# Fitting a minibinder to a bacterial globin domain

The surface covered by this binder is mostly helical, with a hydrophobic middle of methionine, valine and tyrosine side chains and with lysine and arginine toward its edges. It belongs to a globin domain-containing protein from a Planctomycetaceae bacterium. All structures and outcomes described here are computed, and none is measured.

Target sequence, possibly one domain of the protein: MDISASVPAIMSSKGCIIERFYDRMFAEHPELRRHFTNRDMRIQASMLTVALASVEAYYSHHFPATEHYLKVLGNRHFHEGVRPEDYPKFQTALLETLEDFFGDQWQPDLARQWKEALELAVQTMLEGYHKVYTM

Starting binder, 87 residues: QKKKKLKEEELEEFKEFAKSFAEIVKEIAKDLGLTDEEWKELVKEASEDLKDVFKYMMEEFEESSDDLDEKIEEFLEEFMKLVEKDQ

Structure prediction before any mutation:
């Protein structure tokens, strides 16, 4: 299974992956919960799933619109007080969640592809940290 | 002329991205069984994300703010049609 083949399973998980991701992230890094207060967690889970699909699409295809989306997300994280140092925490929790979800299907090639895709996405999001949007 | 042609190509690519984005949003909403109220909020957040992506993309071409606002309104109307297609 390659990264593109894994996305449909993520999108049909009924929010299981996203719920497990948040549970793991907050257990390991309770201070990160401050970024998610006063949010509808079902809406947040929906938008994170969109973001994961976009991470794969950018890794696989390098579409300019997907790149811009990741930069927009990065700029919002900057204004919400998310630090560059927080991204490894997000990445680790997410990769561990995907590993648990896919089980035996989490072969080395799939794991490598998701790690590379997330590293590329984080780099792209950090490029959005200093973007000034014309109002 | 070359800059205008590249702009038109990026606009078409953005439209395909927006179409794909709308389908993903609808699929996720169905998968999670969102209420009508949750659906409206999801569409609102998705629309705001796409609006910001469009602004980011068009600022690379130094578009005027008036022309940009008109194109944003046209895009959002099309996006709303895409997300309501199966309602």
């Amino acid at each position: 299974m390659d990264i593109s083949a894994s996305v449909p399973a993520i999108m049909s998980s009924k929010g299981c992956i996203i719920e497990r991701f948040y549970d793991r992230m907050f257990a390991e890094h309770p201070e990160l919960r401050r970024h998610f207060t006063n949010r509808d967690m079902r809406i947040q889970a929906s938008m994170l799933t969109v973001a994961l699909a976009s991470v794969e699409a950018y890794y696989s295809h390098h579409f300019p619109a997907t790149e811009h989306y990741l930069k927009v997300l990065g700029n919002r994280h900057f204004h919400e007080g998310v630090r560059p140092e927080d991204y490894p925490k997000f990445q680790t929790a997410l990769l561990e969640t995907l590993e648990d979800f896919f089980g035996d299907q989490w072969q080395p090639d799939l794991a490598r592809q998701w790690k590379e895709a997330l590293e590329l996405a984080v780099q792209t999001m950090l490029e959005g940290y200093h973007k000034v949007y014309t109002m | 002329q070359k800059k205008k042609k590249l702009k038109e190509e990026e606009l078409e690519e953005f439209k395909e991205f927006a179409k794909s984005f709308a389908e993903i949003v609808k699929e996720i909403a169905k998968d999670l069984g969102l209420t009508d109220e949750e659906w409206k909020e999801l569409v609102k957040e998705a629309s705001e994300d796409l609006k910001d992506v469009f602004k980011y993309m068009m600022e690379e071409f130094e578009e005027s703010s008036d022309d940009l606002d008109e194109k944003i309104e046209e895009f959002l109307e099309e996006f709303m049609k895409l997300v309501e297609k199966d309602q």

The binder meets the target with its first two helices and the loop between them. Each candidate adds replacements to the current lead, the best design so far, and is compared with it.

## Candidate 1: F21Y and E38W

With F21Y in helix 1 and E38W in helix 2, predicted affinity is far lower, so the starting design stays. Binder Phe21 originally rests against target Val50 and Tyr69, while binder Glu38 forms a salt bridge with target Arg42. The new complex cannot be modelled reliably. Burying a hydroxyl or removing the charge pair could each be responsible.

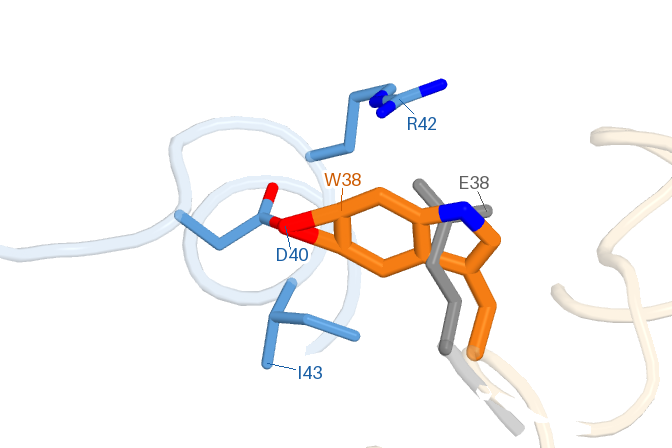
E38W, with the old side chain in gray, the new one in orange, and target Asp40, Arg42 and Ile43 in blue. Throughout, dashed lines are the polar contacts of just the one model drawn; only those that persist from model to model count as bonds in the text.

## Candidate 2: F17L and L42V

F17L in helix 1 and L42V in helix 2 are predicted to stabilize the complex, and both enter the current lead. Leu17 keeps target Ala65 but gives up Thr66 and Tyr69. Binder Val42 keeps target Ile43 and Ser46 but loses Met47. Both smaller side chains touch less of the target, so the contacts do not explain the gain.

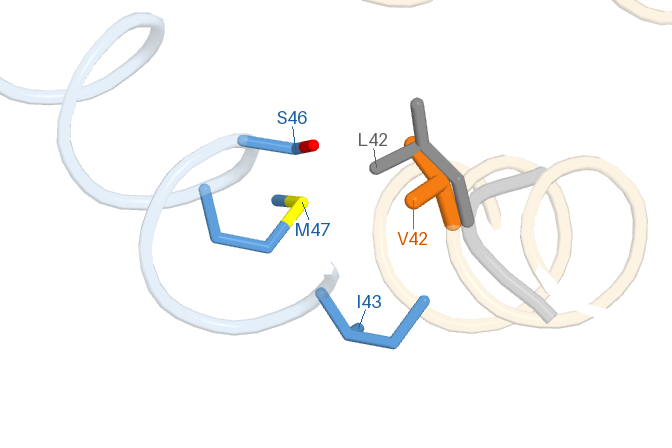
L42V beside target Ile43, Ser46 and Met47.

## Candidate 3: E13D and V42F

Pairing E13D in helix 1 with V42F is predicted to be very damaging, and the pair is dropped. In the current lead, Glu13 touches target Pro64, and Val42 touches target Ile43 and Ser46. No dependable binding arrangement emerges afterward, leaving it unclear whether the shorter acid, the larger ring or their combination matters.

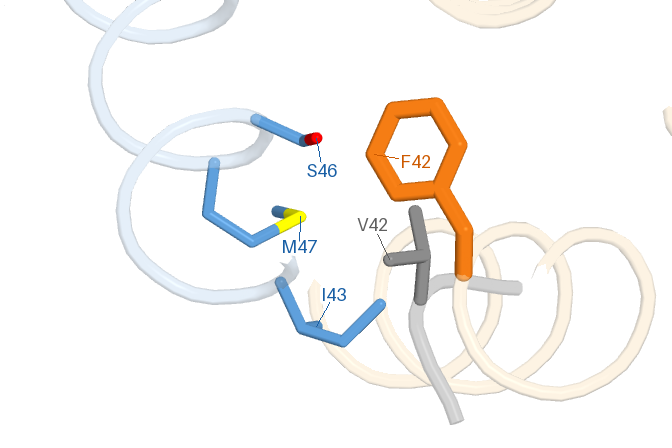
V42F with target Ile43, Ser46 and Met47.

## Candidate 4: E38Y

E38Y alone gives much lower predicted affinity and is not kept. The tyrosine lies against target Asp40, Arg42 and Ile43 but cannot form the salt bridge to Arg42. Binder Gly33 and Asp31 also lose hydrogen bonds to target Arg42 and Lys14, respectively. Glutamate's charge pairing seems to outweigh any repulsion from target Asp40.

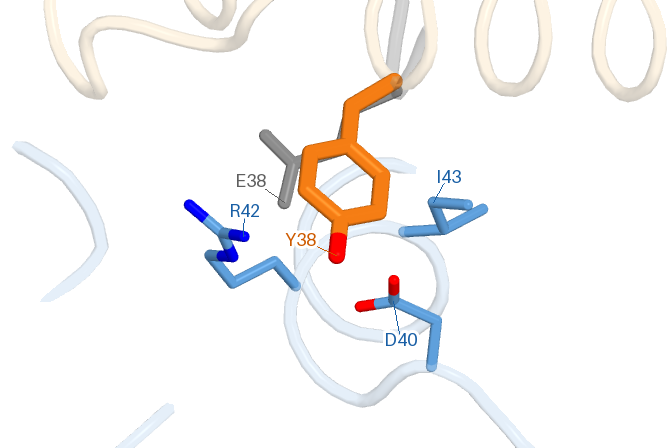
E38Y next to target Asp40, Arg42 and Ile43.

## Candidate 5: D31N and Y56L

D31N in helix 1 and Y56L in helix 2 are predicted to be tolerated, without a gain that would change the current lead. Binder Asp31 hydrogen-bonds to the target backbone at Lys14 and Gly15, whereas asparagine bonds at Met11, perhaps compensating. Binder Leu56 retains target His68 but loses Lys71.

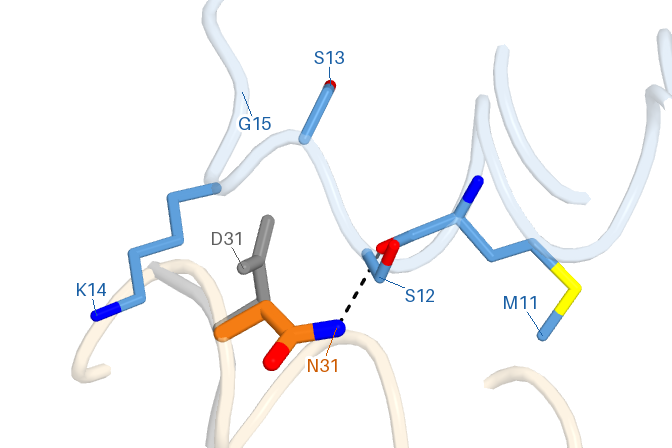
D31N alongside the target stretch from Met11 to Gly15.

## Candidate 6: V25W and A46V

Together, V25W in helix 1 and A46V in helix 2 are predicted to destabilize the complex severely, and neither is retained. The original side chains hardly reach the target. Binder Trp25 now meets target Ser46, Met47 and Val50, and binder Val46 meets Met47. However, binder Glu27 and Asp31 lose contacts around target Met11 to Lys14, suggesting that added bulk displaces the end of helix 1.

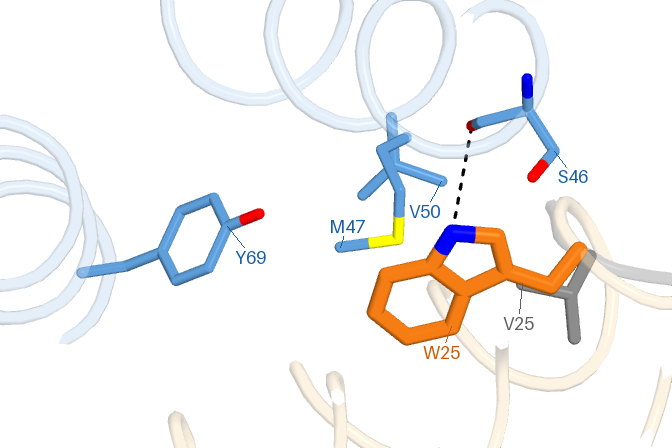
V25W among target Ser46, Met47, Val50 and Tyr69.

## Candidate 7: D31Y and D49W

Predicted affinity is far lower with D31Y and D49W, so the current lead stands. Binder Asp31 normally hydrogen-bonds to the target backbone, and Asp49 in helix 2 pairs with target Arg76. The candidate's placement is uncertain, but large aromatic rings are plausibly poor substitutes for these short acids.

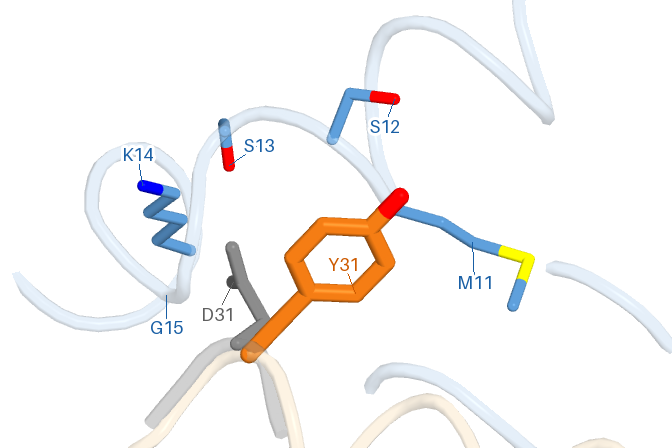
D31Y near target Met11, Ser12, Lys14 and Gly15.

## Candidate 8: S65P

S65P leaves predicted affinity essentially unchanged and is not adopted. Neither serine nor proline at this helix 3 position makes lasting contact with the target, which fits the neutral result.

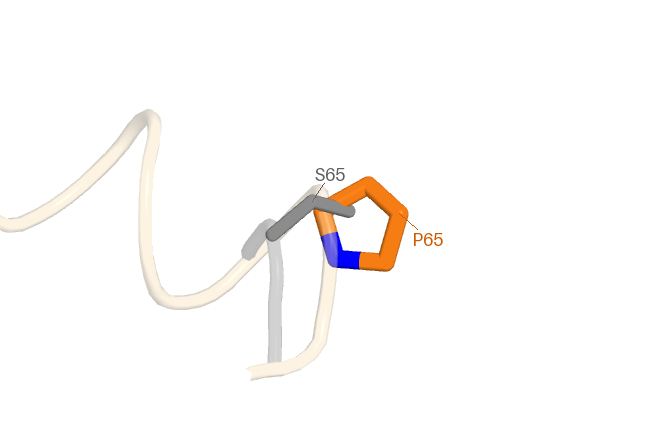
S65P, with no target residue near enough to draw.

## Candidate 9: E13M and F21Y

The combination of E13M and F21Y is predicted to be highly damaging and is discarded. The original residues touch target Pro64 and the Val50 and Tyr69 patch, respectively, but the new contacts cannot be assigned with confidence. F21Y has now appeared in two unfavorable pairs, which casts suspicion on its hydroxyl without isolating it.

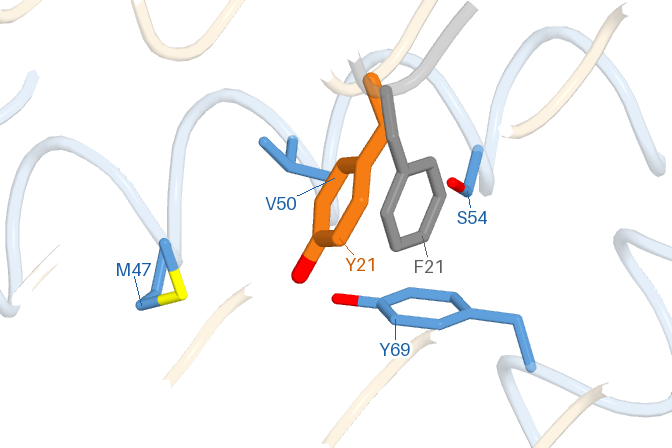
F21Y with target Met47, Val50, Ser54 and Tyr69.

## Candidate 10: E63V

E63V is predicted to be neutral, and the current lead keeps its glutamate. This binder loop position has no persistent target contact with either side chain, so its charge probably matters little to the interface.

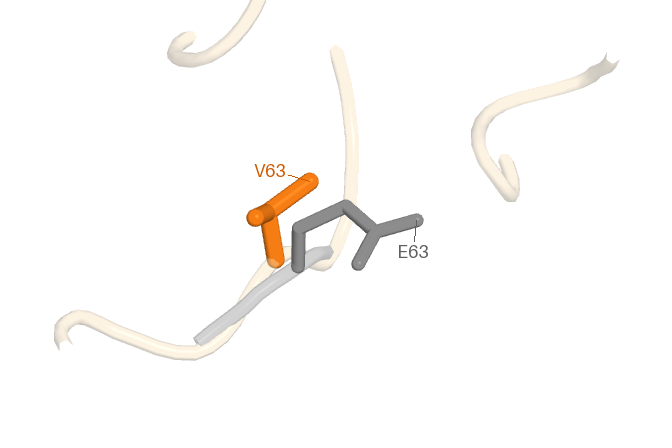
E63V, with no target residue within drawing range.

## Candidate 11: E13D and D52N

Predicted affinity is higher with E13D and D52N, and both are carried forward. Where Glu13 touches target Pro64, Asp13 sits against target Ala65 and hydrogen-bonds to its backbone. In helix 2, Asn52 keeps target Val72 but loses the salt bridge to Arg76. The new hydrogen bond may help, although candidate 3 shows that E13D does not guarantee a gain.

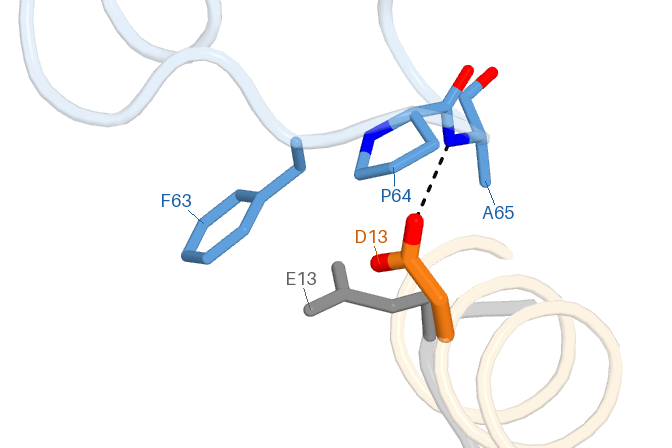
E13D beside target Phe63, Pro64 and Ala65.

## Candidate 12: V42F, A46I and Y56L

V42F, A46I and Y56L are jointly predicted to be advantageous, and all join the current lead. Binder Phe42 trades target Ile43 for Met47 and Val50. Binder Ile46 also reaches both, where alanine only grazes Met47. Binder Leu56 keeps the tyrosine's partners and adds target Tyr133.

Fuller coverage of the hydrophobic patch is a plausible cause, though no replacement is isolated. Since V42F also appears in candidate 3, its value seems to depend on the surrounding sequence.

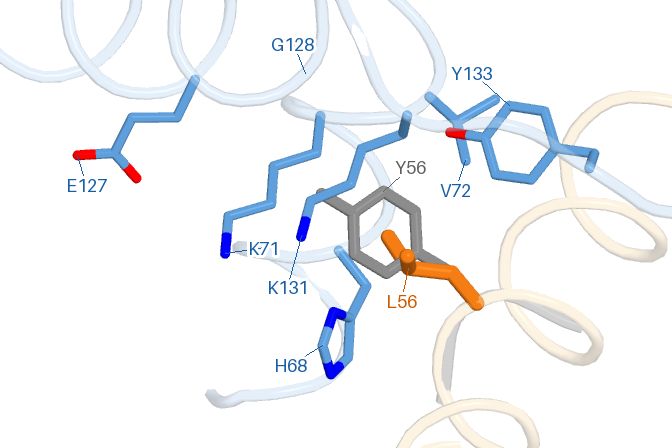
Y56L with target residues including His68, Lys71, Lys131 and Tyr133.

## Candidate 13: L34D and F42M

L34D and F42M are predicted to destabilize the complex greatly and are set aside. Binder Met42 keeps target Ser46 but loses Met47 and Val50. In the connecting loop, Asp34 lacks leucine's light contact with target Arg42 and Ser46. Binder Glu27 and Asp31 lose contacts too, so both poorer hydrophobic packing and a disturbed loop may contribute.

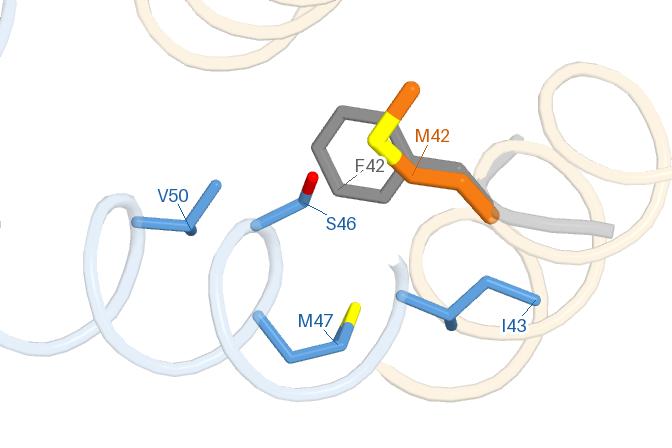
F42M near target Ile43, Ser46, Met47 and Val50.

## Candidate 14: L34V

With L34V alone, predicted affinity is much lower, so leucine stays. Both side chains only brush the target, yet binder Glu27 loses target Met11, and binder Asp31 loses target Ser12 and its hydrogen bond to Lys14. The same losses accompany L34D, suggesting that Leu34 helps position the end of helix 1.

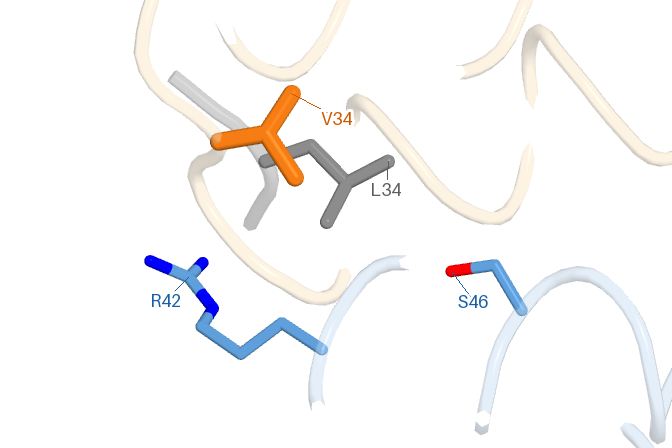
L34V next to target Arg42 and Ser46.

## Candidate 15: F14V

F14V in helix 1 is predicted to stabilize the complex and becomes part of the current lead. Either side chain makes only glancing contact with target Ala65. Elsewhere, binder Met57 gains target Pro64, while binder Leu56 loses target Tyr133. The helices may settle differently, but direct contacts offer no clear explanation.

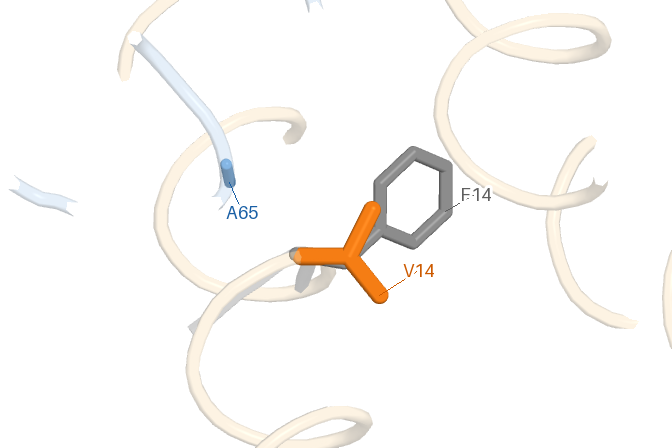
F14V beside target Ala65.

## Candidate 16: L32M and V53S

L32M in helix 1 and V53S in helix 2 give far lower predicted affinity, and neither is kept. Binder Met32 exchanges packing against target Ser46 for Gly15 and Arg42. Binder Ser53 retains target His68 but loses Tyr69 and Val72, and binder Asp13 detaches from target Pro64 and Ala65. A small polar residue probably suits this hydrophobic site poorly, though L32M may share responsibility.

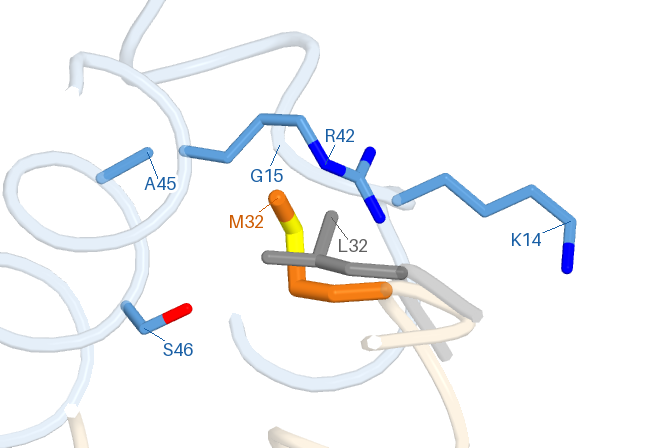
L32M among target Lys14, Gly15, Arg42, Ala45 and Ser46.

## The resulting design

The best design is candidate 15, whose predicted affinity is far higher than the starting binder's. Relative to the start, it carries E13D, F14V, F17L, L42F, A46I, D52N and Y56L, and its interface is modelled with confidence.

Final sequence: QKKKKLKEEELEDVKELAKSFAEIVKEIAKDLGLTDEEWKEFVKEISEDLKNVFKLMMEEFEESSDDLDEKIEEFLEEFMKLVEKDQ

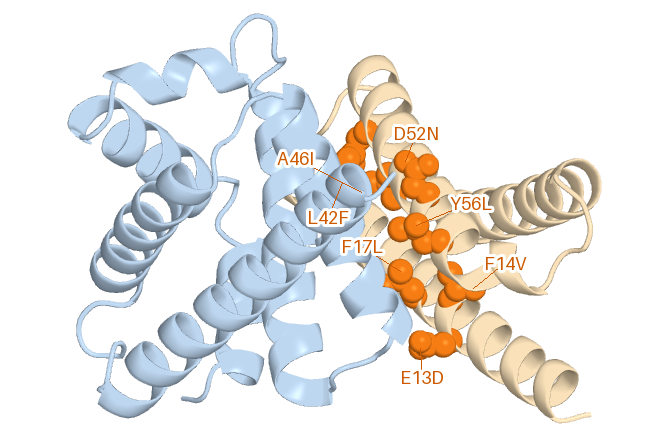
The whole final complex, with the target in pale blue, the binder in pale orange, and side chains that differ from the start as orange spheres.

## What this target wants from a binder

The predictions favor a hydrophobic center. Binder Phe21, Ile24, Ile28, Phe42 and Ile46 gather around target Val50, with the last two also covering Met47. Binder Val53 lies against target His68, Tyr69 and Val72. Smaller aliphatic residues suit binder positions 14, 17 and 56, although only F14V is tested alone.

At the edges, the favored design uses polar groups. Binder Glu38 and Asp49 pair with target Arg42 and Arg76, while binder Asp13 and Asp31 hydrogen-bond to the target backbone at Ala65 and Lys14. Asparagine appears acceptable at binder positions 31 and 52. Leucine is preferred at binder position 34 despite its slight target contact.

The predictions argue against aromatic residues in place of binder Glu38 and against shortening Leu34. With less certainty, because the replacements come in pairs, they also disfavor tyrosine at 21, tryptophan at 25, aromatics at 31 and 49, and serine at 53. Added contact appears useful only when the binder also keeps its hold on the edges of the site.